Interviewer: A glutamate at the end of one target helix lies against a valine and neighbouring arginines of an 82-residue minibinder. The target is the Cyclic-phosphate processing Receiver domain-containing protein from Paenibacillus.

Its sequence is: MIHVYMDDYRRAPEGFTLARTTEECLLMLRECEVGVLSLDYDMGLDDETGGFVVKRIVLEALFPREIYLHTSSLAGRKEMFELLYPVRPEATLVHNGPVPMAKLREIVSGAAGL

The starting binder is: MDSAARELLSVAARRGGRLSPRTRRLLARILDRVVEEYRRRGDRSPDARAMARLLARLARAALAGDERKFPAFAAEYARRFR

Predicted structure:
């Protein structure tokens, strides 16, 4: 199981695998068991947004265990949350904000409630 | 990072030659970043160096389209890093 951080310029937190593009993020969602997913909304100029990724998650049933939204775009965060929350499976947690420090510490220790 | 290495090696072993050239390039980019993170951590242990070398070889094989080597890389991982 891996944890994925999708961002076009920031460094991923410890314990996360970095996806620099929406295509890289979707590859890992399709091919790997994903625990925690943290999404930005605004990506590179020649890329899609985090909104595209969440639409694919819903359409292809690519839900990880937990989803966090670390974008500073209020409109982008609202779009992604509203697409995910109503249709989330029972086993999927969707959070309307970034990964909290306590969760980051759990991931590093390997004691995360996976 | 060990979990990321295991998952990416598993992808390579399962998919083999069924990956498109585009998907192989994406996989190689992800692997290169994982290797860079291993090296950035500064762990000079033999196991960390061996892991970084193994993942770098996998990335090169993915770019070259030499997916027949993927099961051997997965076996090397299992033997060395259990």
């Amino acid at each position: 199981m891996i944890h994925v951080y999708m961002d076009d310029y920031r460094r991923a937190p410890e314990g996360f695998t970095l996806a620099r593009t929406t295509e890289e993020c979707l590859l890992m969602l399709r091919e790997c068991e994903v625990g925690v997913l943290s999404l930005d909304y605004d990506m590179g100029l020649d890329d899609e947004t985090g909104g595209f990724v969440v639409k694919r998650i819903v359409l292809e049933a690519l839900f990880p265990r937990e989803i966090y939204l670390h974008t500073s775009s209020l409109a982008g965060r609202k779009e992604m949350f509203e697409l995910l929350y109503p249709v989330r499976p029972e086993a999927t947690l969707v959070h309307n904000g970034p990964v909290p420090m306590a969760k980051l510490r759990e991931i590093v220790s390997g004691a995360a409630g996976l | 990072m060990d979990s990321a290495a295991r998952e990416l090696l598993s992808v390579a072993a399962r998919r083999g030659g069924r990956l498109s050239p585009r998907t192989r390039r994406l996989l190689a980019r992800i692997l290169d970043r994982v290797v860079e993170e291993y090296r950035r951590r500064g762990d000079r242990s033999p196991d960390a160096r061996a892991m970084a070398r193994l993942l770098a070889r996998l990335a090169r094989a993915a770019l070259a389209g030499d997916e027949r080597k993927f099961p051997a890389f997965a076996a090397e991982y299992a033997r060395r890093f259990r």

What surrounds that glutamate?

Designer: Every structure and effect here is computed, and none is measured. The glutamate is target E31, met by V11, R14 and R15 of binder helix 1. Binder helix 2 runs past target E23, E24 and M28. Substitutions are always in the binder, and each mutant is compared with the parent, the best design so far.

Interviewer: Take R22->L + E37->H. R22 forms a salt bridge with target E23, while E37 has no lasting contact. Is this mutant predicted to bind worse than the parent?

Designer: Yes, far worse, and it cannot be placed reliably on the target. Leucine cannot pair with a carboxylate, which may explain the drop, though H37 could contribute.

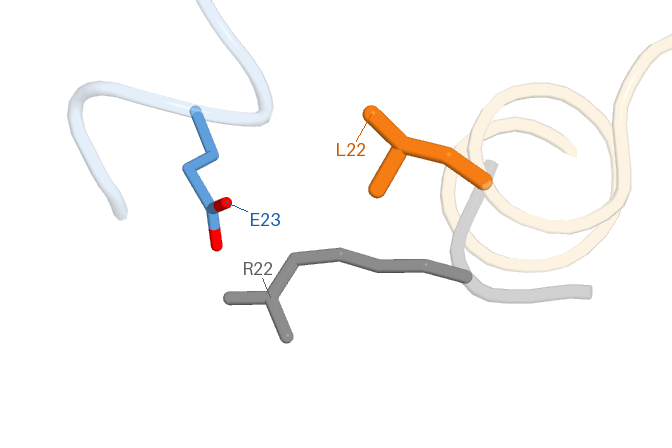
R22->L overlaid on the parent's pose near target E23, with the old side chain gray, the new one orange and target residues blue. The close-ups each come from a single predicted structure, whose polar contacts are dashed; the text follows the consensus of the predictions, so the two can differ.

Interviewer: In E7->M + R15->N, E7 hydrogen-bonds to the target's M1 backbone and touches its I2 and C32, near the like-charged E33. R15 pairs with target E31. Good idea or bad idea for binding?

Designer: Bad idea; predicted binding drops sharply, with no dependable arrangement. Methionine lacks the carboxylate and asparagine lacks the positive charge, so either loss could matter.

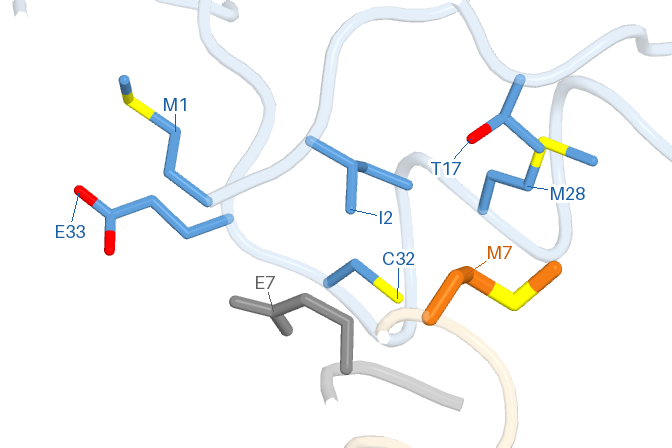
E7->M with target M1, I2, T17, M28, C32 and E33.

Interviewer: E7->Y + R33->K changes the same glutamate, plus an arginine that rests on target L18 and R20 and pairs with E24. Tell me what that does to affinity.

Designer: It greatly lowers predicted affinity and leaves the binding mode uncertain. Tyrosine may be too bulky, or lysine, despite its charge, may not replace arginine's broad, flat tip.

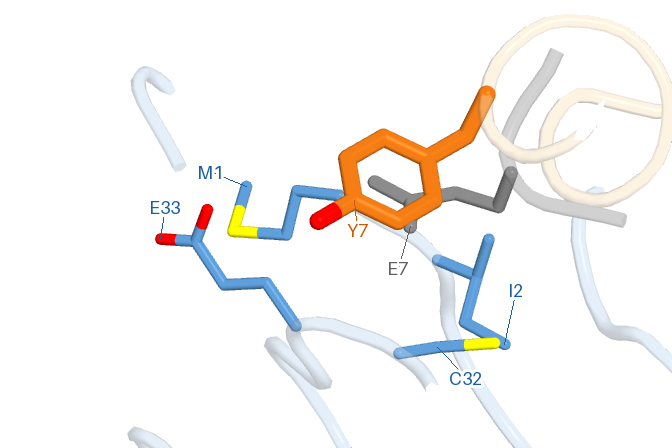
E7->Y with target M1, I2, C32 and E33.

Interviewer: A4 grazes target I2 and T17, and R29 just reaches target E24. Is the A4->M + R29->K mutant worse at binding?

Designer: Yes, much worse in the prediction, with no trustworthy placement. Such light contacts hardly explain it, although methionine might crowd a space where alanine fits.

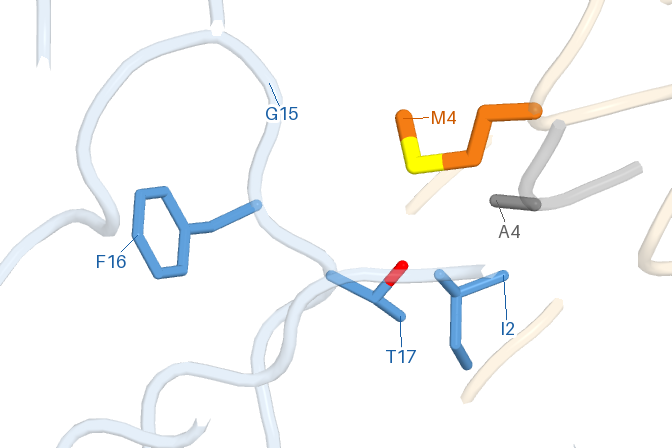
A4->M with target I2, G15, F16 and T17.

Interviewer: I30 sits against target E24 and M28, and R40 leans on target R11 despite their like charges. I30->V + R40->D: good idea or bad?

Designer: Bad idea; modelled binding falls steeply and no clear complex emerges. Aspartate would remove the repulsion, but both side chains get shorter, so lost packing may outweigh that relief.

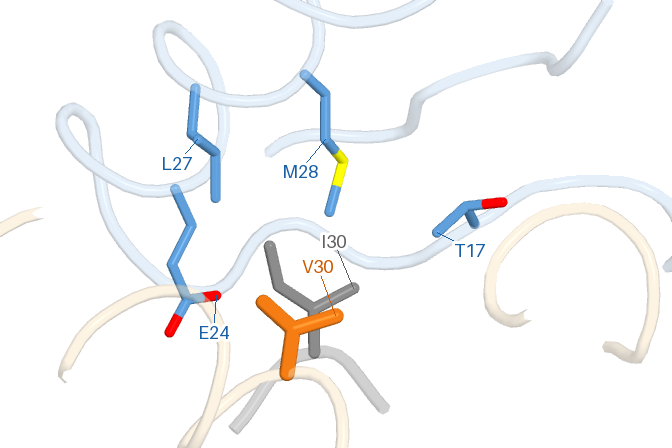
I30->V with target T17, E24, L27 and M28.

Interviewer: A4->T + E67->L changes the alanine beside target I2 and T17, and a helix 4 residue with no regular contact. What does it do to affinity?

Designer: It raises predicted affinity, and both substitutions enter the parent. T4 rests on target T17 and hydrogen-bonds to it. Binder R33 gains a hydrogen bond to the target's L18 backbone while nearing its positive R20, and binder E7 stops packing against target M1. Threonine's hydroxyl and methyl plausibly suit T17, though L67 may contribute too.

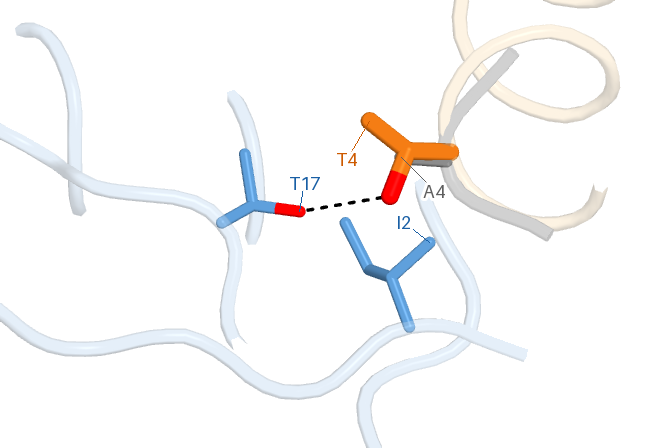
A4->T with target I2 and T17.

Interviewer: T4->A + R60->A replaces that partner of target T17 and a helix 3 arginine outside the interface. Is it worse than the new parent?

Designer: Yes, predicted binding is far weaker. A4 only brushes target I2 and T17, and binder E7 loses its packing with target C32. The missing hydrogen bond is a likely factor, but an indirect effect of A60 remains possible.

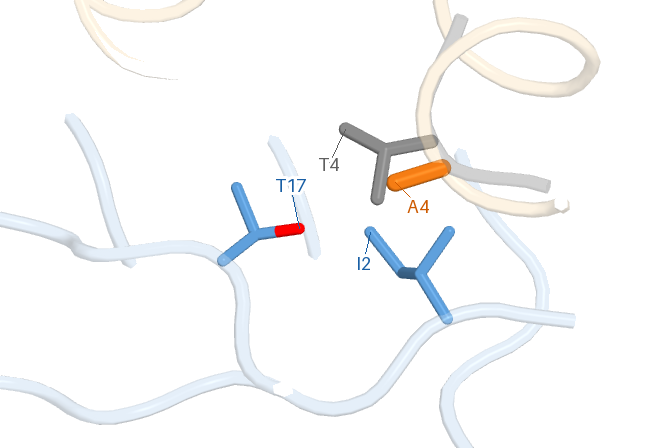
T4->A with target I2 and T17.

Interviewer: E7 still bonds to the target's M1 backbone, and R15 pairs with target E31. Is E7->D + R15->W a good idea or a bad one?

Designer: A bad one; computed binding drops a long way, and the pose is unresolved. Aspartate keeps the charge with less reach, while tryptophan cannot make the salt bridge. Either could be responsible.

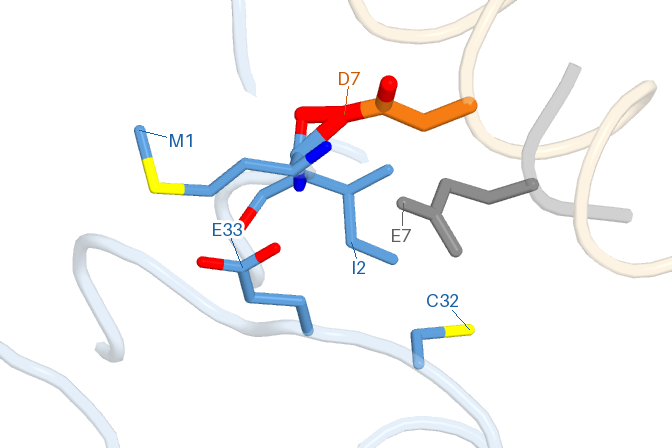
E7->D with target M1, I2, C32 and E33.

Interviewer: R14 holds target E31 by side chain and backbone, L26 lies on target E23, and R33 engages target L18, R20 and E24. Tell me what R14->E + L26->F + R33->L does.

Designer: It lowers expected affinity severely, leaving no credible placement. E14 would face another acid and L33 cannot form a salt bridge, so poorer charge matching is a reasonable guess. The larger F26 cannot be judged separately.

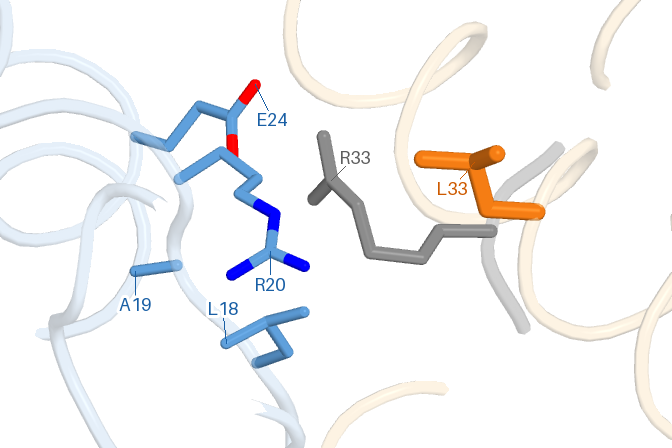
R33->L overlaid on the parent's pose, with target L18, A19, R20 and E24.

Interviewer: S3 skims target M1 and I2, and E7 bonds to that M1 backbone near target E33. Is S3->A + E7->Q worse at binding?

Designer: No, it is predicted to be about equivalent, so the parent stays. A3 remains marginal. Q7 lies against target I2, C32 and E33 and bonds to the E33 backbone instead. Trading one hydrogen bond for another may leave little net change.

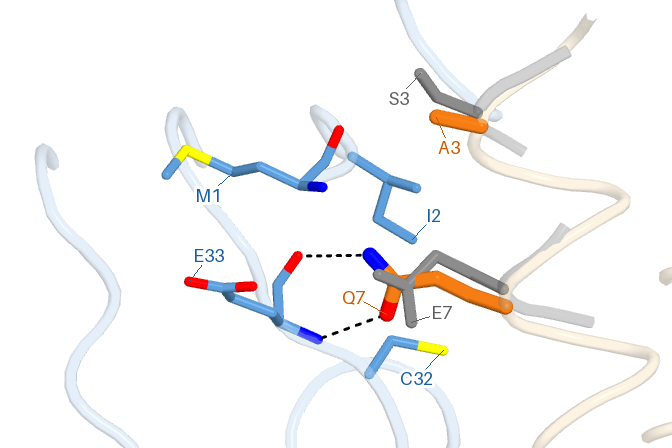
E7->Q and S3->A with target M1, I2, C32 and E33.

Interviewer: T4->A + E7->Q changes the residues bonded to target T17 and M1. Good idea or bad?

Designer: Bad idea; predicted binding drops. Q7 again finds the target's E33 backbone, but A4 scarcely reaches target I2 and T17. Since Q7 is tolerated alongside A3, losing threonine is the likelier cause.

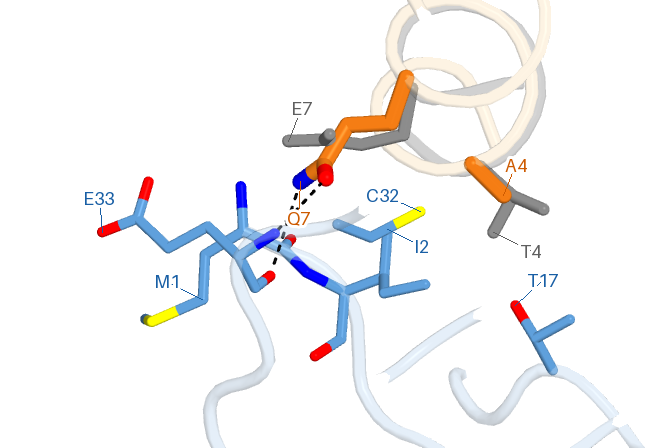
E7->Q and T4->A with target M1, I2, T17, C32 and E33.

Interviewer: S3 is at the fringe of target M1 and I2, and E37 has no stable partner. What does S3->E + E37->A do to affinity?

Designer: It lowers it greatly in the prediction, even though E3 gains a hydrogen bond to the target's M1 backbone. The contacts do not explain this result.

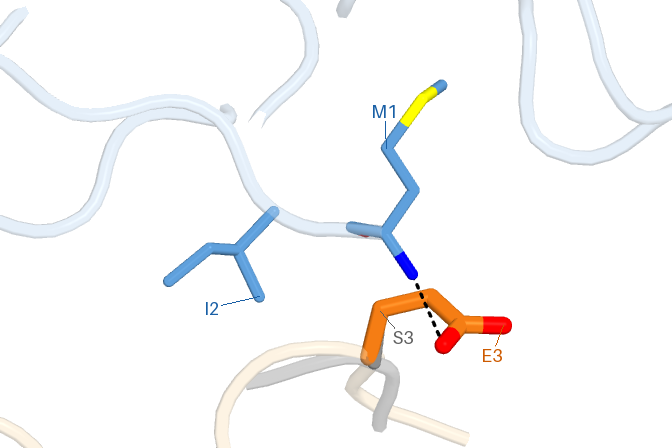
S3->E with target M1 and I2.

Interviewer: S3->Y + R40->N changes that fringe serine and the arginine against target R11. Does it bind worse than the parent?

Designer: Yes, it is predicted to. Y3 only grazes target M1, I2, G110 and A111, N40 has no lasting contact, and binder E7 stops packing with target C32. The ring seems to add too little to offset the lost packing.

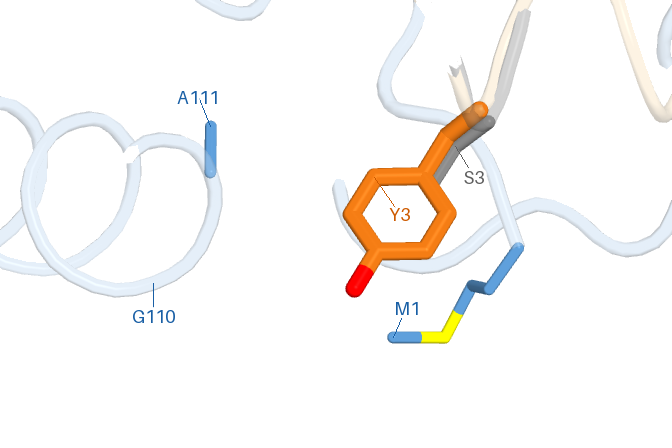
S3->Y with target M1, G110 and A111.

Interviewer: The binder's own M1 makes no steady contact, while E7 bonds to the target's M1 backbone and touches its I2 and C32. M1->P + E7->Q: good idea or bad?

Designer: Good idea; predicted affinity rises, and this becomes the parent. Q7 keeps target I2 and C32, packs against E33 and bonds to its backbone. A neutral amide plausibly suits that acidic neighbour. Yet Q7 brings no gain in its other pairings, so P1 may matter despite staying off the target.

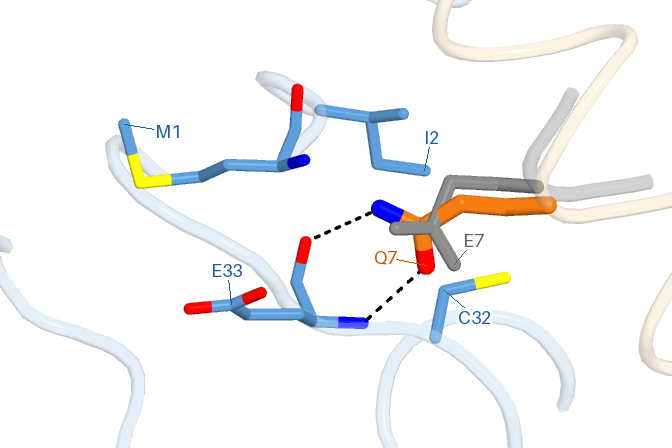
E7->Q with target M1, I2, C32 and E33.

Interviewer: V11 and R14 engage target E31, and binder L27 lightly meets the target's L27. Tell me what V11->H + R14->N + L27->Y does.

Designer: It lowers modelled affinity sharply. H11 still touches target E31 and Y27 settles on target L27, but N14 loses contact. Binder T4 and L8 gain packing with target I2 and C32 respectively, while Q7 loses I2. The new packing apparently cannot make up for arginine's salt bridge and backbone bond.

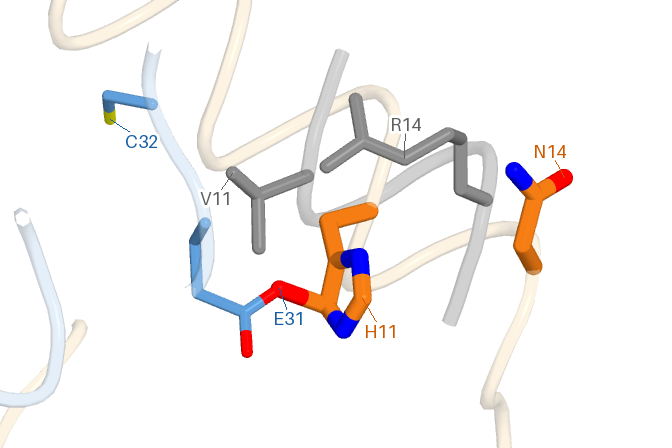
V11->H and R14->N with target E31 and C32.

Interviewer: Q7 bonds to the target's E33 backbone, and binder R33 to the target's L18 backbone and E24. Is the Q7->I + R33->V mutant worse?

Designer: Yes, far worse by prediction, with no convincing pose. Neither branched hydrocarbon side chain can make those polar bonds, which probably matters at one position or both.

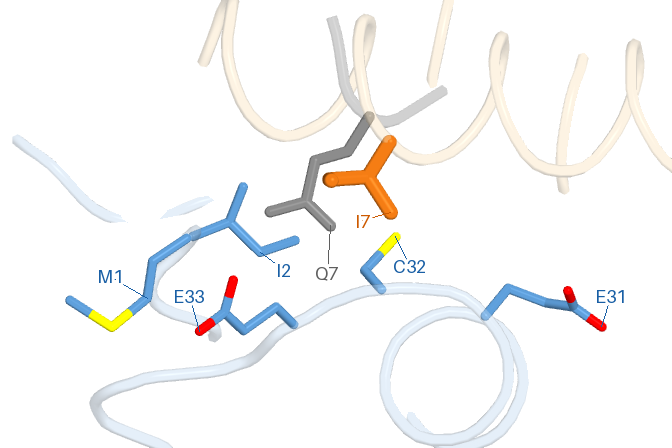
Q7->I overlaid on the parent's pose, with target M1, I2, E31, C32 and E33.

Interviewer: S3 brushes target M1 and I2, R6 brushes target M1, and R68 has no regular contact. Is S3->D + R6->K + R68->E a good idea or a bad one?

Designer: A good one; computed affinity rises, and all three join the parent. D3 stays marginal, and K6 and E68 have no steady partner, so contacts do not account for the gain. Reducing the binder's large positive charge might help its fold, but that is conjecture.

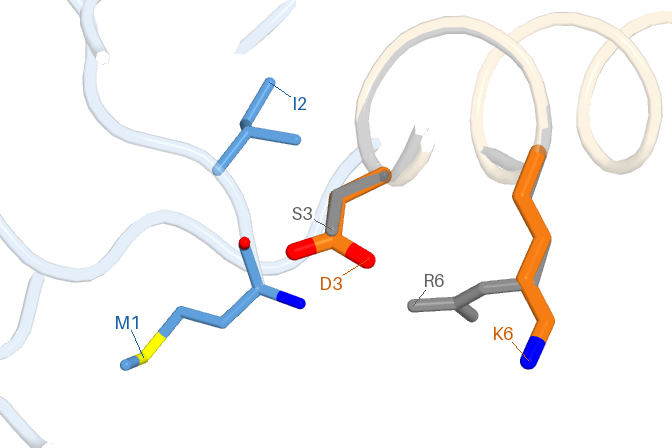
S3->D and R6->K with target M1 and I2.

Interviewer: T4 bonds to target T17, and D66 sits in a loop without lasting contact. What does T4->A + D66->E do to affinity?

Designer: It lowers predicted affinity, so the parent stays. A4 again only skims target I2 and T17. Every mutant that restores this alanine loses ground, which points to the threonine, although it never changes alone.

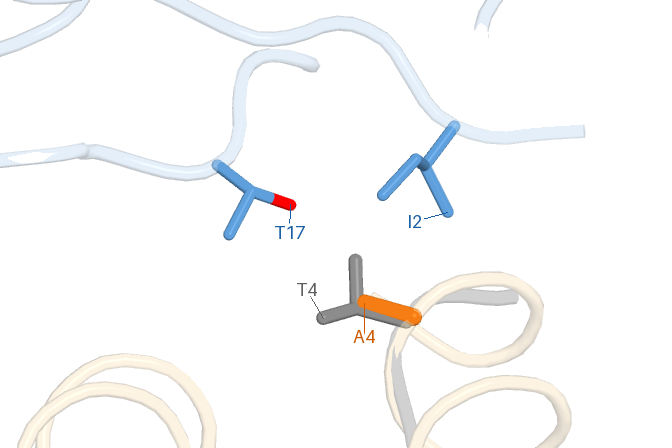
T4->A with target I2 and T17.

Interviewer: Which design comes out best overall?

Designer: The one carrying M1->P + S3->D + A4->T + R6->K + E7->Q + E67->L + R68->E. It is predicted to bind far better than the start, with a confidently modelled interface.

Its sequence is: PDDTAKQLLSVAARRGGRLSPRTRRLLARILDRVVEEYRRRGDRSPDARAMARLLARLARAALAGDLEKFPAFAAEYARRFR

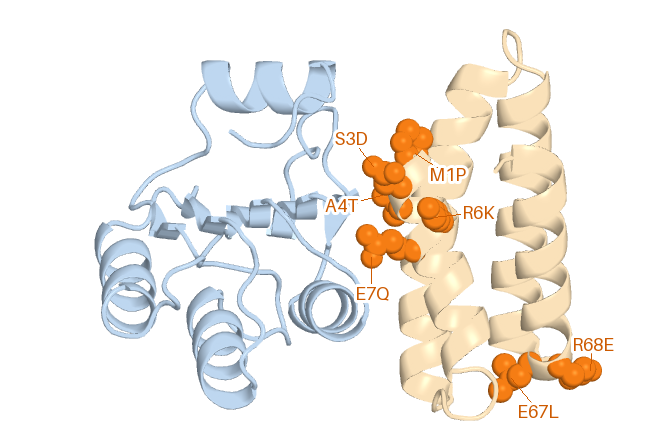
The final complex, with the target pale blue, the binder pale orange and side chains that differ from the start as orange spheres.

Interviewer: What does this target want from a binder?

Designer: The predictions favor arginines facing its acidic helix: binder R14 and R15 at target E31, R22 at target E23, and R29 and R33 at target E24. Among them, nonpolar V11, L26 and I30 rest against those glutamates and target M28. They also favor a small hydrogen-bonding threonine at binder position 4 for target T17 and, less certainly, a neutral glutamine at position 7 for the target's E33 backbone.

They disfavor mutants that replace the salt-bridging arginines, return position 4 to alanine or make position 7 hydrophobic. Mutants replacing binder R40 fare worse too, despite its like-charged neighbour, target R11. Since every substitution comes with others, each of these preferences is an inference.